Engineer: The target is a DUF4440 domain-containing protein from Alphaproteobacteria.

Target sequence: MTSVQTPEDMSPALAAAFNARDLDAMAALYEDEAVLIDEAGAKHQGIAAIKSALKDMLESGGVMTSSARLAVIVGDIALSGADWWLDPGDGGETLEGRSLEVLRRQSDGSWRYLIDCPSGFDKG

Starting nanobody, numbered sequentially: QVQLVESGGGLVQAGGSLRLSCAASGSISDASQAGWYRQAPGKQRELVAAILKSGTTYYADSVKGRFTLSRDNAKNTVYLQMNSLKPEDTAVYYCNVLIGGLYWGQGTQVTVSS

Predicted starting complex, target first:
């Protein structure tokens, strides 16, 4: 999988890795100390917890597509967000959501998740 | 509003090549994403290759180096060149395009015999 060179490509890159069922590629998009906030509002801190949460996402299946909606860069930090769609593939209804994430520029110029909130801050 | 029709599938022996085409009923030059997916019996639909509006491409590890995605905006067509085909590439192949909305084709069967 390709490293992310601009914040606008982050959500599509995660979706591509999800659709390829490539857990390692998904995890590589996160910093080791990143936080993933799941749909229930639970925090998964650190790459081990994040990989476990991502594995559960992969097992639920489907095809994810996303389109960048927002990217605001200040220095090495970006606030980013995307509209995403999940087609379950079993004839069920397409799920939709709007992510919000904080990204950090790495020393090689690529970007990684620092904070990832796939469902934004929807009420629980 | 956009219809996608895949073609180019068929039966081929292992080691062979096929070129899939995905013809769109309208312009895809402003599409934010176009891609190819596949689904084998009893398995989940999975990404094969995708290209973003930025030109960034993604390939599944299982096809990298063997498959090449391309887009011809003048013909409103997305292609998948499949080389060095293996029996495990057997699947129904679907294209999709994200342009204002998400559109899927109906699929084309690829069968690779050993």
């Amino acid at each position: 999988m390709t490293s992310v060179q601009t914040p606008e490509d982050m959500s599509p890159a995660l979706a591509a890795a999800f659709n390829a069922r490539d857990l390692d590629a998904m995890a590589a998009l996160y910093e080791d100390e990143a936080v993933l906030i799941d749909e229930a509002g639970a925090k998964h801190q650190g790459i081990a917890a994040i990989k476990s949460a991502l594995k559960d996402m992969l097992e639920s299946g489907g095809v994810m597509t996303s389109s960048a909606r927002l990217a605001v860069i200040v220095g090495d930090i970006a606030l980013s967000g995307a509209d995403w769609w999940l087609d379950p593939g079993d004839g069920g209804e397409t799920l939709e959501g709007r992510s919000l994430e904080v990204l950090r520029r790495q020393s090689d110029g690529s970007w990684r998740y620092l904070i990832d909130c796939p469902s934004g801050f929807d009420k629980g | 509003q956009v219809q996608l029709v895949e073609s180019g599938g068929g039966l081929v022996q292992a080691g062979g090549s096929l070129r899939l085409s995905c013809a769109a009923s309208g312009s895809i030059s402003d599409a934010s994403q176009a891609g190819w997916y596949r689904q084998a019996p009893g398995k989940q639909r999975e990404l094969v290759a995708a290209i973003l509006k930025s030109g960034t491409t993604y390939y599944a590890d299982s096809v990298k180096g063997r498959f090449t995605l391309s887009r011809d905006n003048a013909k409103n067509t997305v292609y998948l060149q499949m080389n060095s085909l293996k029996p495990e590439d057997t699947a129904v192949y679907y294209c999709n395009v994200l342009i204002g909305g998400l559109y899927w084709g109906q699929g084309t069967q690829v069968t690779v015999s050993s």

Analyst: Every structure and binding effect discussed here is computed, not measured.

Engineer: The starting nanobody has no reliable pose, so the contacts of its CDR2 residue Tyr58 are unknown. Can you tell me whether Y58H improves or worsens binding?

Analyst: It is predicted to worsen it. The histidine variant has no dependable pose either, so contacts offer no explanation. The start remains our reference, the best design so far.

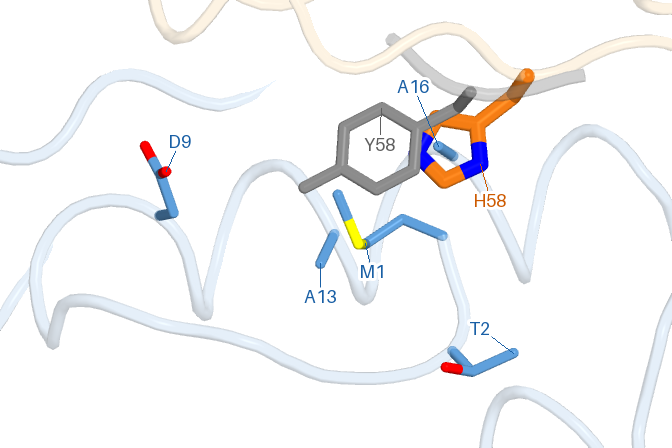
Y58H near target Met1, Thr2, Asp9, Ala13 and Ala16, with the old side chain gray, the new one orange and target residues blue. Each close-up shows one of several predicted models, with close polar atoms joined by dashes; the description keeps to bonds found in a majority of the models.

Engineer: Leu102, in the binder's CDR3, likewise has no known partner. Tighter or looser after L102H?

Analyst: Neither, really, in the prediction. The placement stays uncertain, and the leucine is kept.

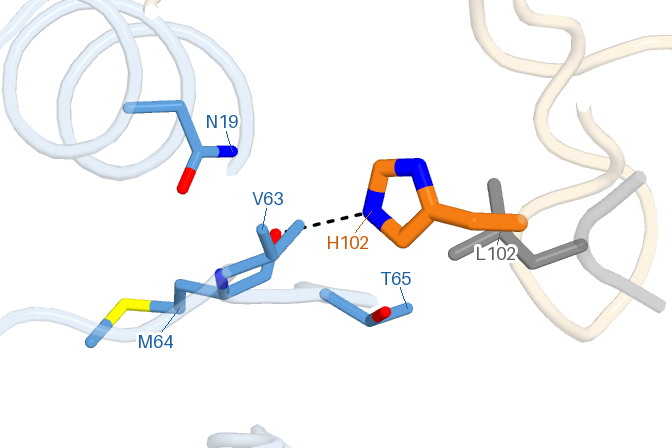
L102H near target Asn19, Val63, Met64 and Thr65, with the old binder laid onto the new pose.

Engineer: Characterise the effect of T57Q, at another CDR2 position with no established contacts.

Analyst: Favourable: predicted binding improves, and this becomes the reference. A pose now emerges, though Gln57 only grazes the target's Thr2, too little to explain the gain.

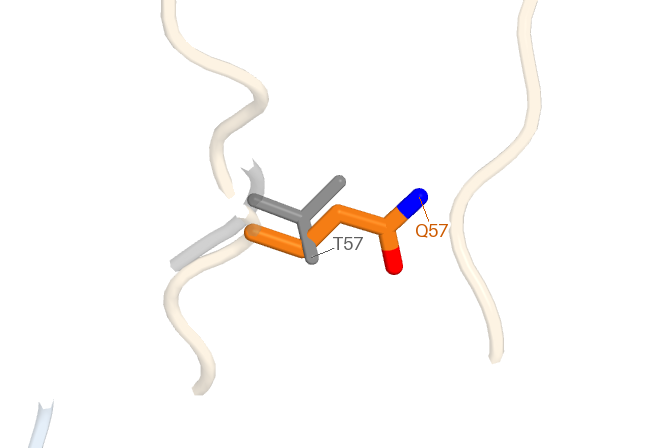
T57Q, with no target residue close enough to draw.

Engineer: In that pose, Leu52 of CDR2 rests against the target's Pro12. Does L52N help or hurt?

Analyst: It hurts badly in the model, and the pose becomes unreliable. A polar amide is probably a poor substitute for leucine against proline's hydrocarbon ring.

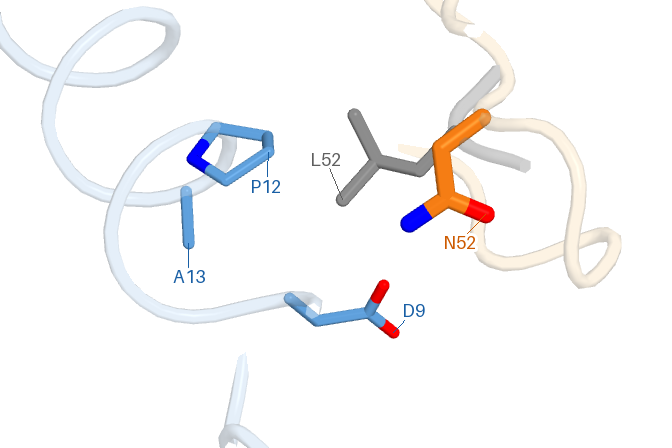
L52N laid onto the earlier design's pose, near target Asp9, Pro12 and Ala13.

Engineer: Nearby, the binder's Ser54 hydrogen-bonds to the target's Asp9. Tighter or looser with S54N?

Analyst: Much looser, by prediction, again without a trustworthy pose. Asparagine can donate hydrogen bonds too, but its extra size and different geometry may not suit this spot.

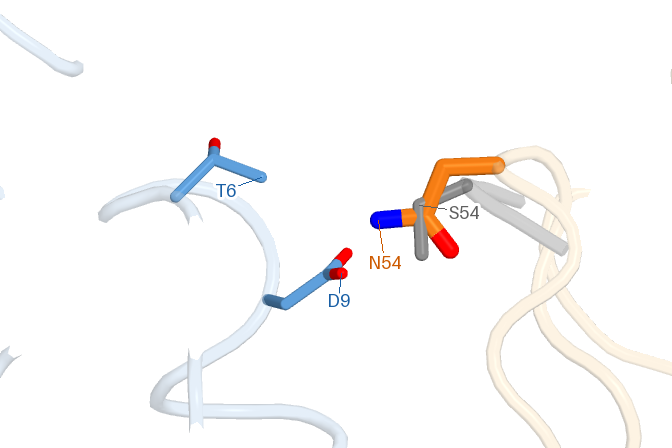
S54N laid onto the earlier design's pose, near target Thr6 and Asp9.

Engineer: The binder's Tyr58 now lies against target Ala16, Ala17 and Ala20. How would you characterise Y58F?

Analyst: Strongly favourable for computed binding, making it the new reference. Phe58 keeps those helical alanines and adds Ala25, while binder Gln57 gains a backbone hydrogen bond with target Thr2. This methyl-covered surface likely prefers a wholly nonpolar ring, which would also fit histidine's poorer showing.

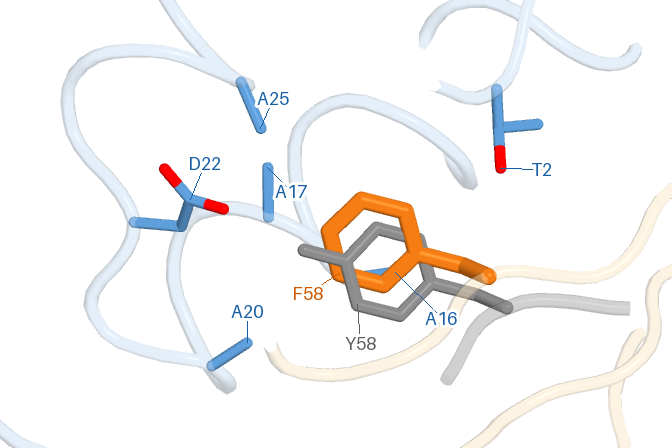
Y58F near target Thr2, Ala16, Ala17, Ala20, Asp22 and Ala25.

Engineer: Back to binder Ser54 and its bond to target Asp9. Does S54R improve or worsen binding?

Analyst: It worsens predicted binding. Arg54 lies against target Thr6 and Asp9 and makes a backbone hydrogen bond with Asp9, but no salt bridge. Binder Thr56 gains packing and a backbone bond with Asp9, while Gln57 loses its bond to Thr2. With asparagine also losing, a small hydroxyl seems the better fit, so serine stays.

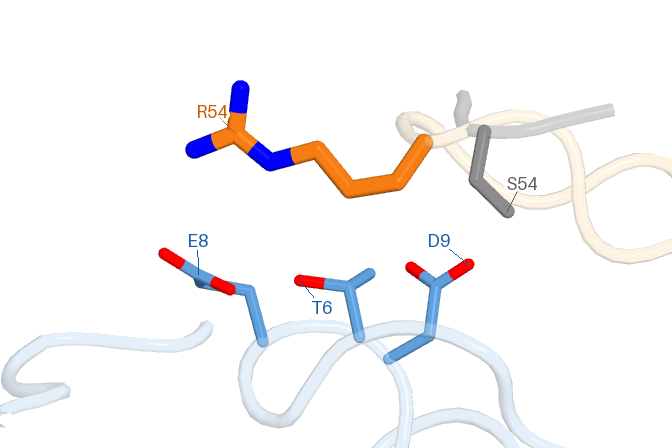
S54R near target Thr6, Glu8 and Asp9.

Engineer: In this reference, binder Leu52 touches target Asp9 and Pro12. Tighter or looser after L52F?

Analyst: Far tighter in the prediction, and the mutation is carried forward. Phe52 holds both contacts and extends to Ala13 and Ala16. The broad ring plausibly covers a stretch of helix that leucine left exposed.

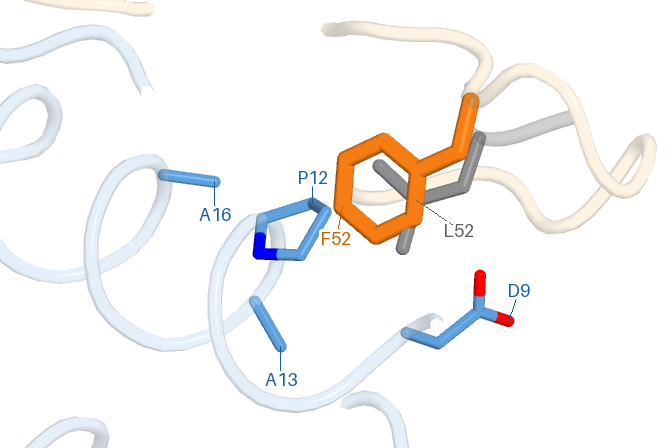
L52F near target Asp9, Pro12, Ala13 and Ala16.

Engineer: The binder's Phe58 covers target Ala16, Ala17 and Ala20. Characterise F58L.

Analyst: Very unfavourable: modelled binding suffers and no dependable pose remains. Being hydrophobic is evidently not enough. These short alanines probably need a flat ring lying across them.

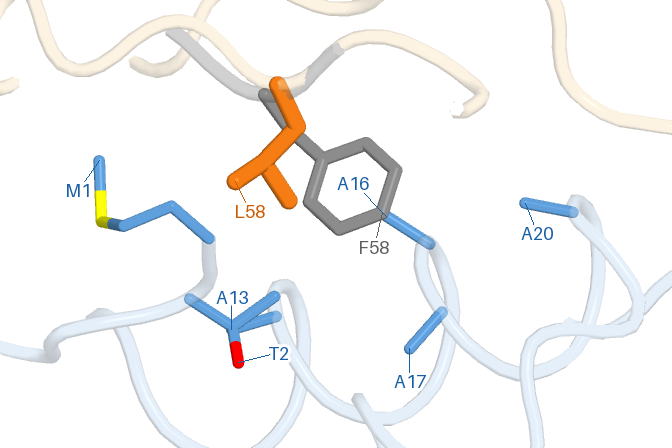
F58L near target Met1, Thr2, Ala13, Ala16, Ala17 and Ala20.

Engineer: Leu98 in CDR3 just brushes Thr65 and Ser66 on a target strand. Is binding better or worse with L98K?

Analyst: Predicted to be worse, although Lys98 hydrogen-bonds to the backbone of Ser66. One bond may not repay the cost of pulling a flexible, charged side chain partly out of water.

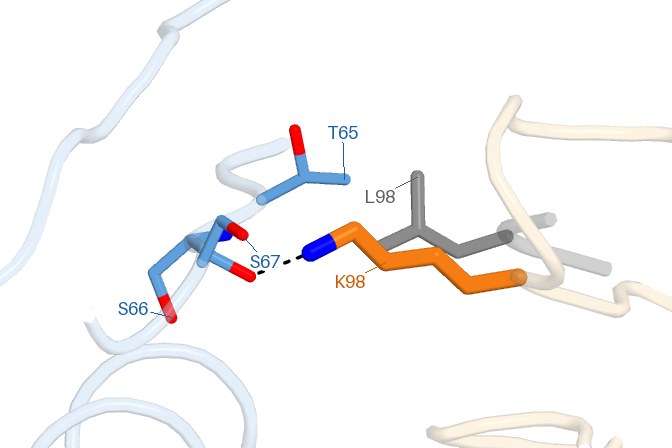
L98K near target Thr65, Ser66 and Ser67.

Engineer: Binder Phe52 spans target Asp9, Pro12, Ala13 and Ala16. Tighter or looser with F52I?

Analyst: Much looser, the model says. Ile52 reaches only Asp9 and Pro12, and binder Phe58 trades Ala17 and Ala20 for Ala13. Binder Ser32 gains a hydrogen bond to target Ser67 and binder Arg45 meets target Val63, but these apparently cannot replace the lost helix coverage.

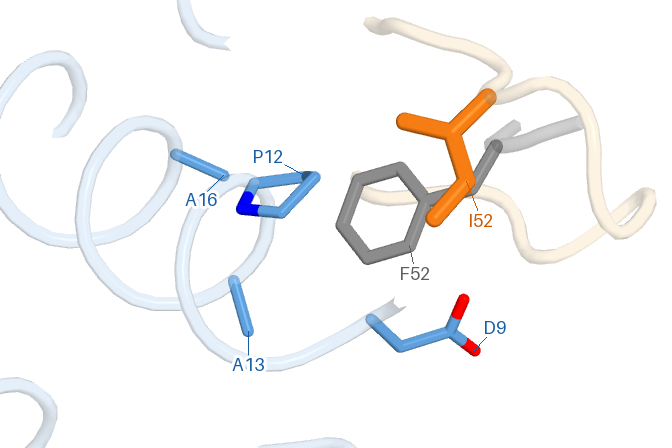
F52I near target Asp9, Pro12, Ala13 and Ala16.

Engineer: Thr56 in CDR2 also hydrogen-bonds to target Asp9. What is the effect of T56Q?

Analyst: Neutral: computed binding is about the same. Gln56 instead bonds to the target backbone at Ser3 and Gln5 and leans on Gln5. It looks like an even exchange of polar contacts, and the reference keeps threonine.

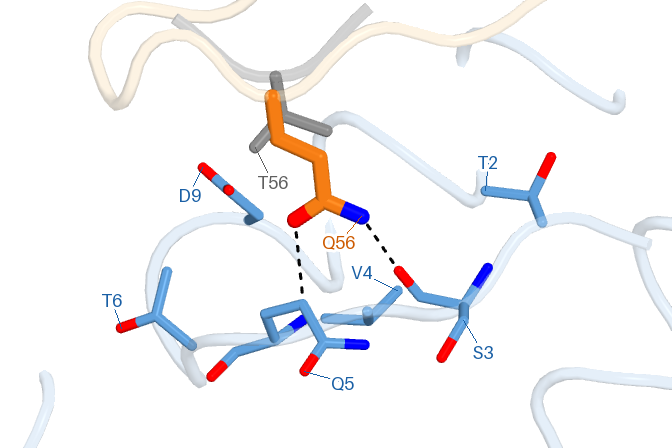
T56Q near target Thr2, Ser3, Val4, Gln5, Thr6 and Asp9.

Engineer: F52Y adds a hydroxyl to the binder ring that covers target Asp9, Pro12, Ala13 and Ala16. Does it improve or worsen binding?

Analyst: It worsens it sharply in the prediction. Tyr52 retains only Pro12, and binder Ser54 and Thr56 both lose their bonds to Asp9. Presumably the hydroxyl cannot be accommodated and displaces the loop.

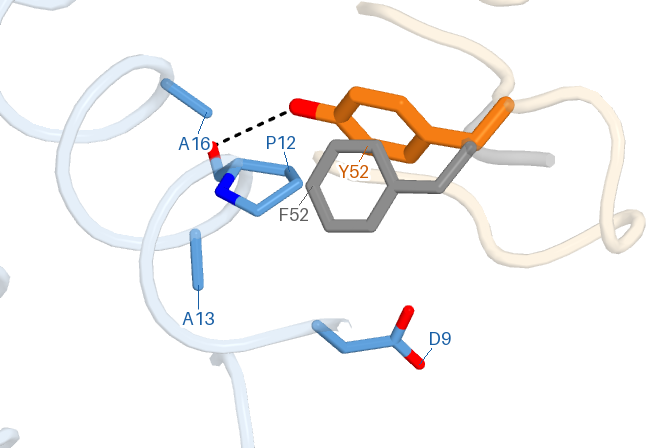
F52Y near target Asp9, Pro12, Ala13 and Ala16.

Engineer: Ser32 in CDR1 has no lasting contact with the target. Tighter or looser after S32E?

Analyst: Tighter, as modelled, so this is now the reference. Glu32 hydrogen-bonds to target Ser67. Binder Gln33 also gains a bond to the Ser66 backbone, and Leu98 settles against Thr65. The longer side chain may help draw this side of the nanobody onto the strand.

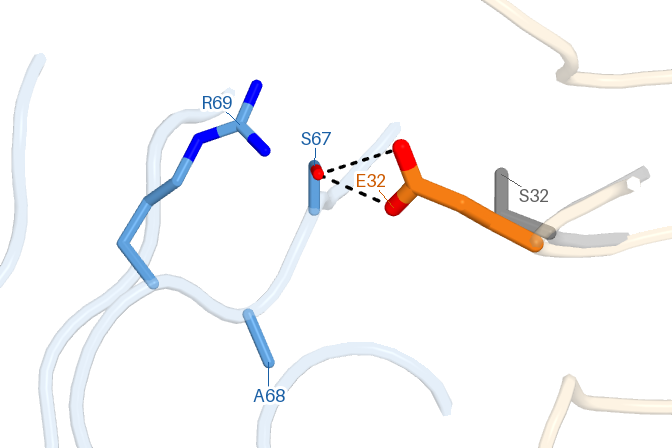
S32E near target Ser67, Ala68 and Arg69.

Engineer: Tyr59 in CDR2 makes only glancing contact with target Met1. Characterise Y59F.

Analyst: Neutral, with predicted binding essentially unaltered. Phe59 has no persistent partner, suggesting the hydroxyl contributed little. Tyrosine stays.

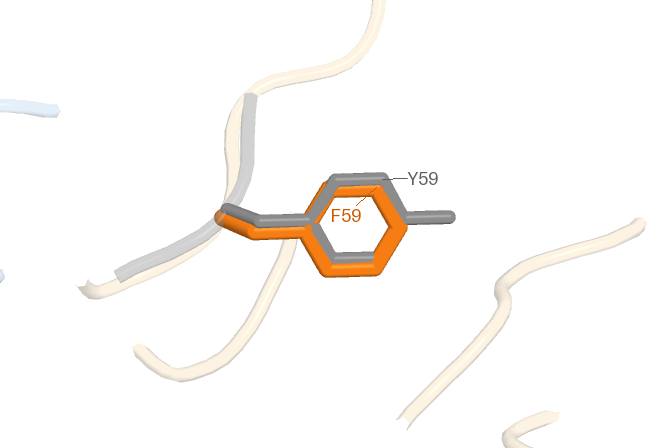
Y59F, with no target residue near enough to show.

Engineer: Binder Gln57 no longer touches the target consistently. Does Q57W help or hurt?

Analyst: It is expected to hurt. Trp57 finds no steady contact either, and binder Gln33 loses its bond to the target's Ser66 backbone. The effect may be indirect, since the local contacts don't explain it.

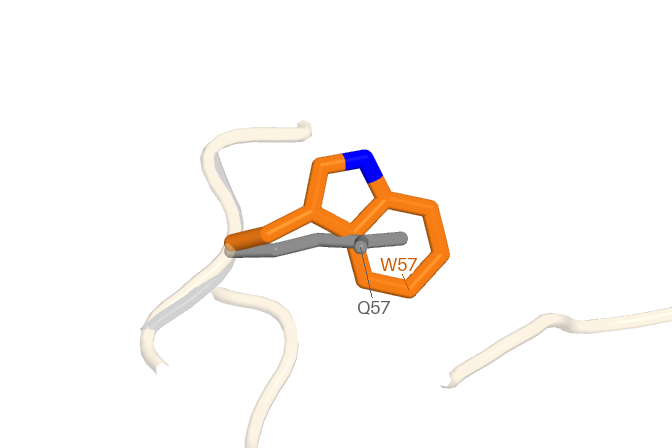
Q57W, with no target residue within drawing range.

Engineer: What about F52M, replacing the binder ring over target Asp9, Pro12, Ala13 and Ala16? Tighter or looser?

Analyst: Looser, by prediction. Met52 touches only Pro12, binder Phe58 slips from Ala17 and Ala20 to Ala13, and binder Gln33 loses its Ser66 bond. Isoleucine shifted Phe58 the same way, so the ring at 52 may help position the one at 58.

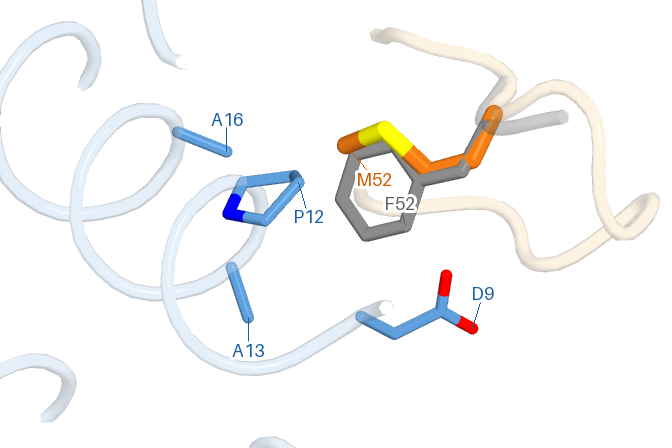
F52M near target Asp9, Pro12, Ala13 and Ala16.

Engineer: Y59E puts a charge where the binder's tyrosine skims target Met1. What is the effect?

Analyst: Neutral in the computation, so it is not kept. Glu59 has no stable contact. Binder Gln44 loses a hydrogen bond to target Arg21, while a close approach of like charges, binder Asp61 and target Asp22, also disappears. The two changes may offset each other.

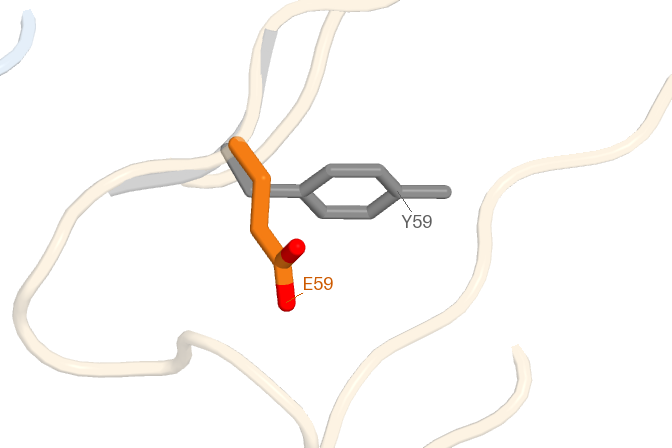
Y59E, with no target residue close enough to appear.

Engineer: Which design comes out best overall?

Analyst: The one carrying S32E+L52F+T57Q+Y58F. It is predicted to bind far better than the start, and its modelled interface is confident.

Its sequence: QVQLVESGGGLVQAGGSLRLSCAASGSISDAEQAGWYRQAPGKQRELVAAIFKSGTQFYADSVKGRFTLSRDNAKNTVYLQMNSLKPEDTAVYYCNVLIGGLYWGQGTQVTVSS

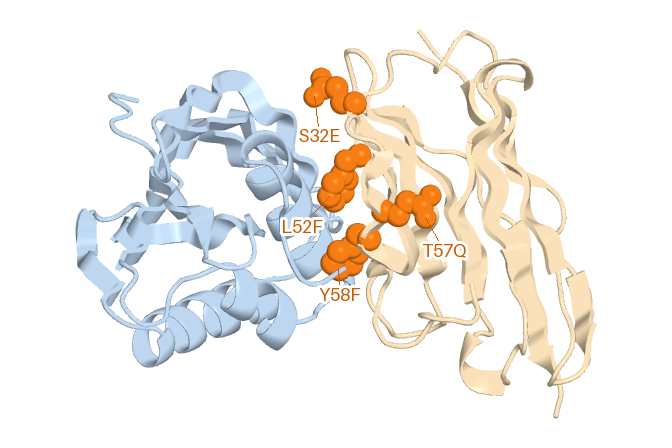
The whole final complex, with the target pale blue, the binder pale orange and side chains that differ from the start as orange spheres.

Engineer: So what does this target want from a binder?

Analyst: The predictions chiefly favour phenylalanine at binder positions 52 and 58, covering the target helix from Asp9 to Ala20. Beside them, Ser54 and Thr56 offer small hydroxyls to Asp9, though position 56 also tolerates glutamine. Along the target strand, binder Glu32 and Gln33 hydrogen-bond to Ser67 and the Ser66 backbone, while Leu98 and Leu102 rest on Thr65.

The framework also takes part, though its positions were never varied. Binder Leu47 meets target Ala16, Asn19 and Ala20, Tyr37 bonds to Asn19, Tyr37 and Trp104 touch Val63, and Gln44 and Arg45 bond to Arg21. Binder Asp61 remains near target Asp22, a possible repulsion.

Glutamine is favoured at 57 for unclear reasons, and 59 seems tolerant. The predictions argue against aliphatic or polar replacements for either phenylalanine, even tyrosine, and against asparagine or arginine at 54, tryptophan at 57 and lysine at 98.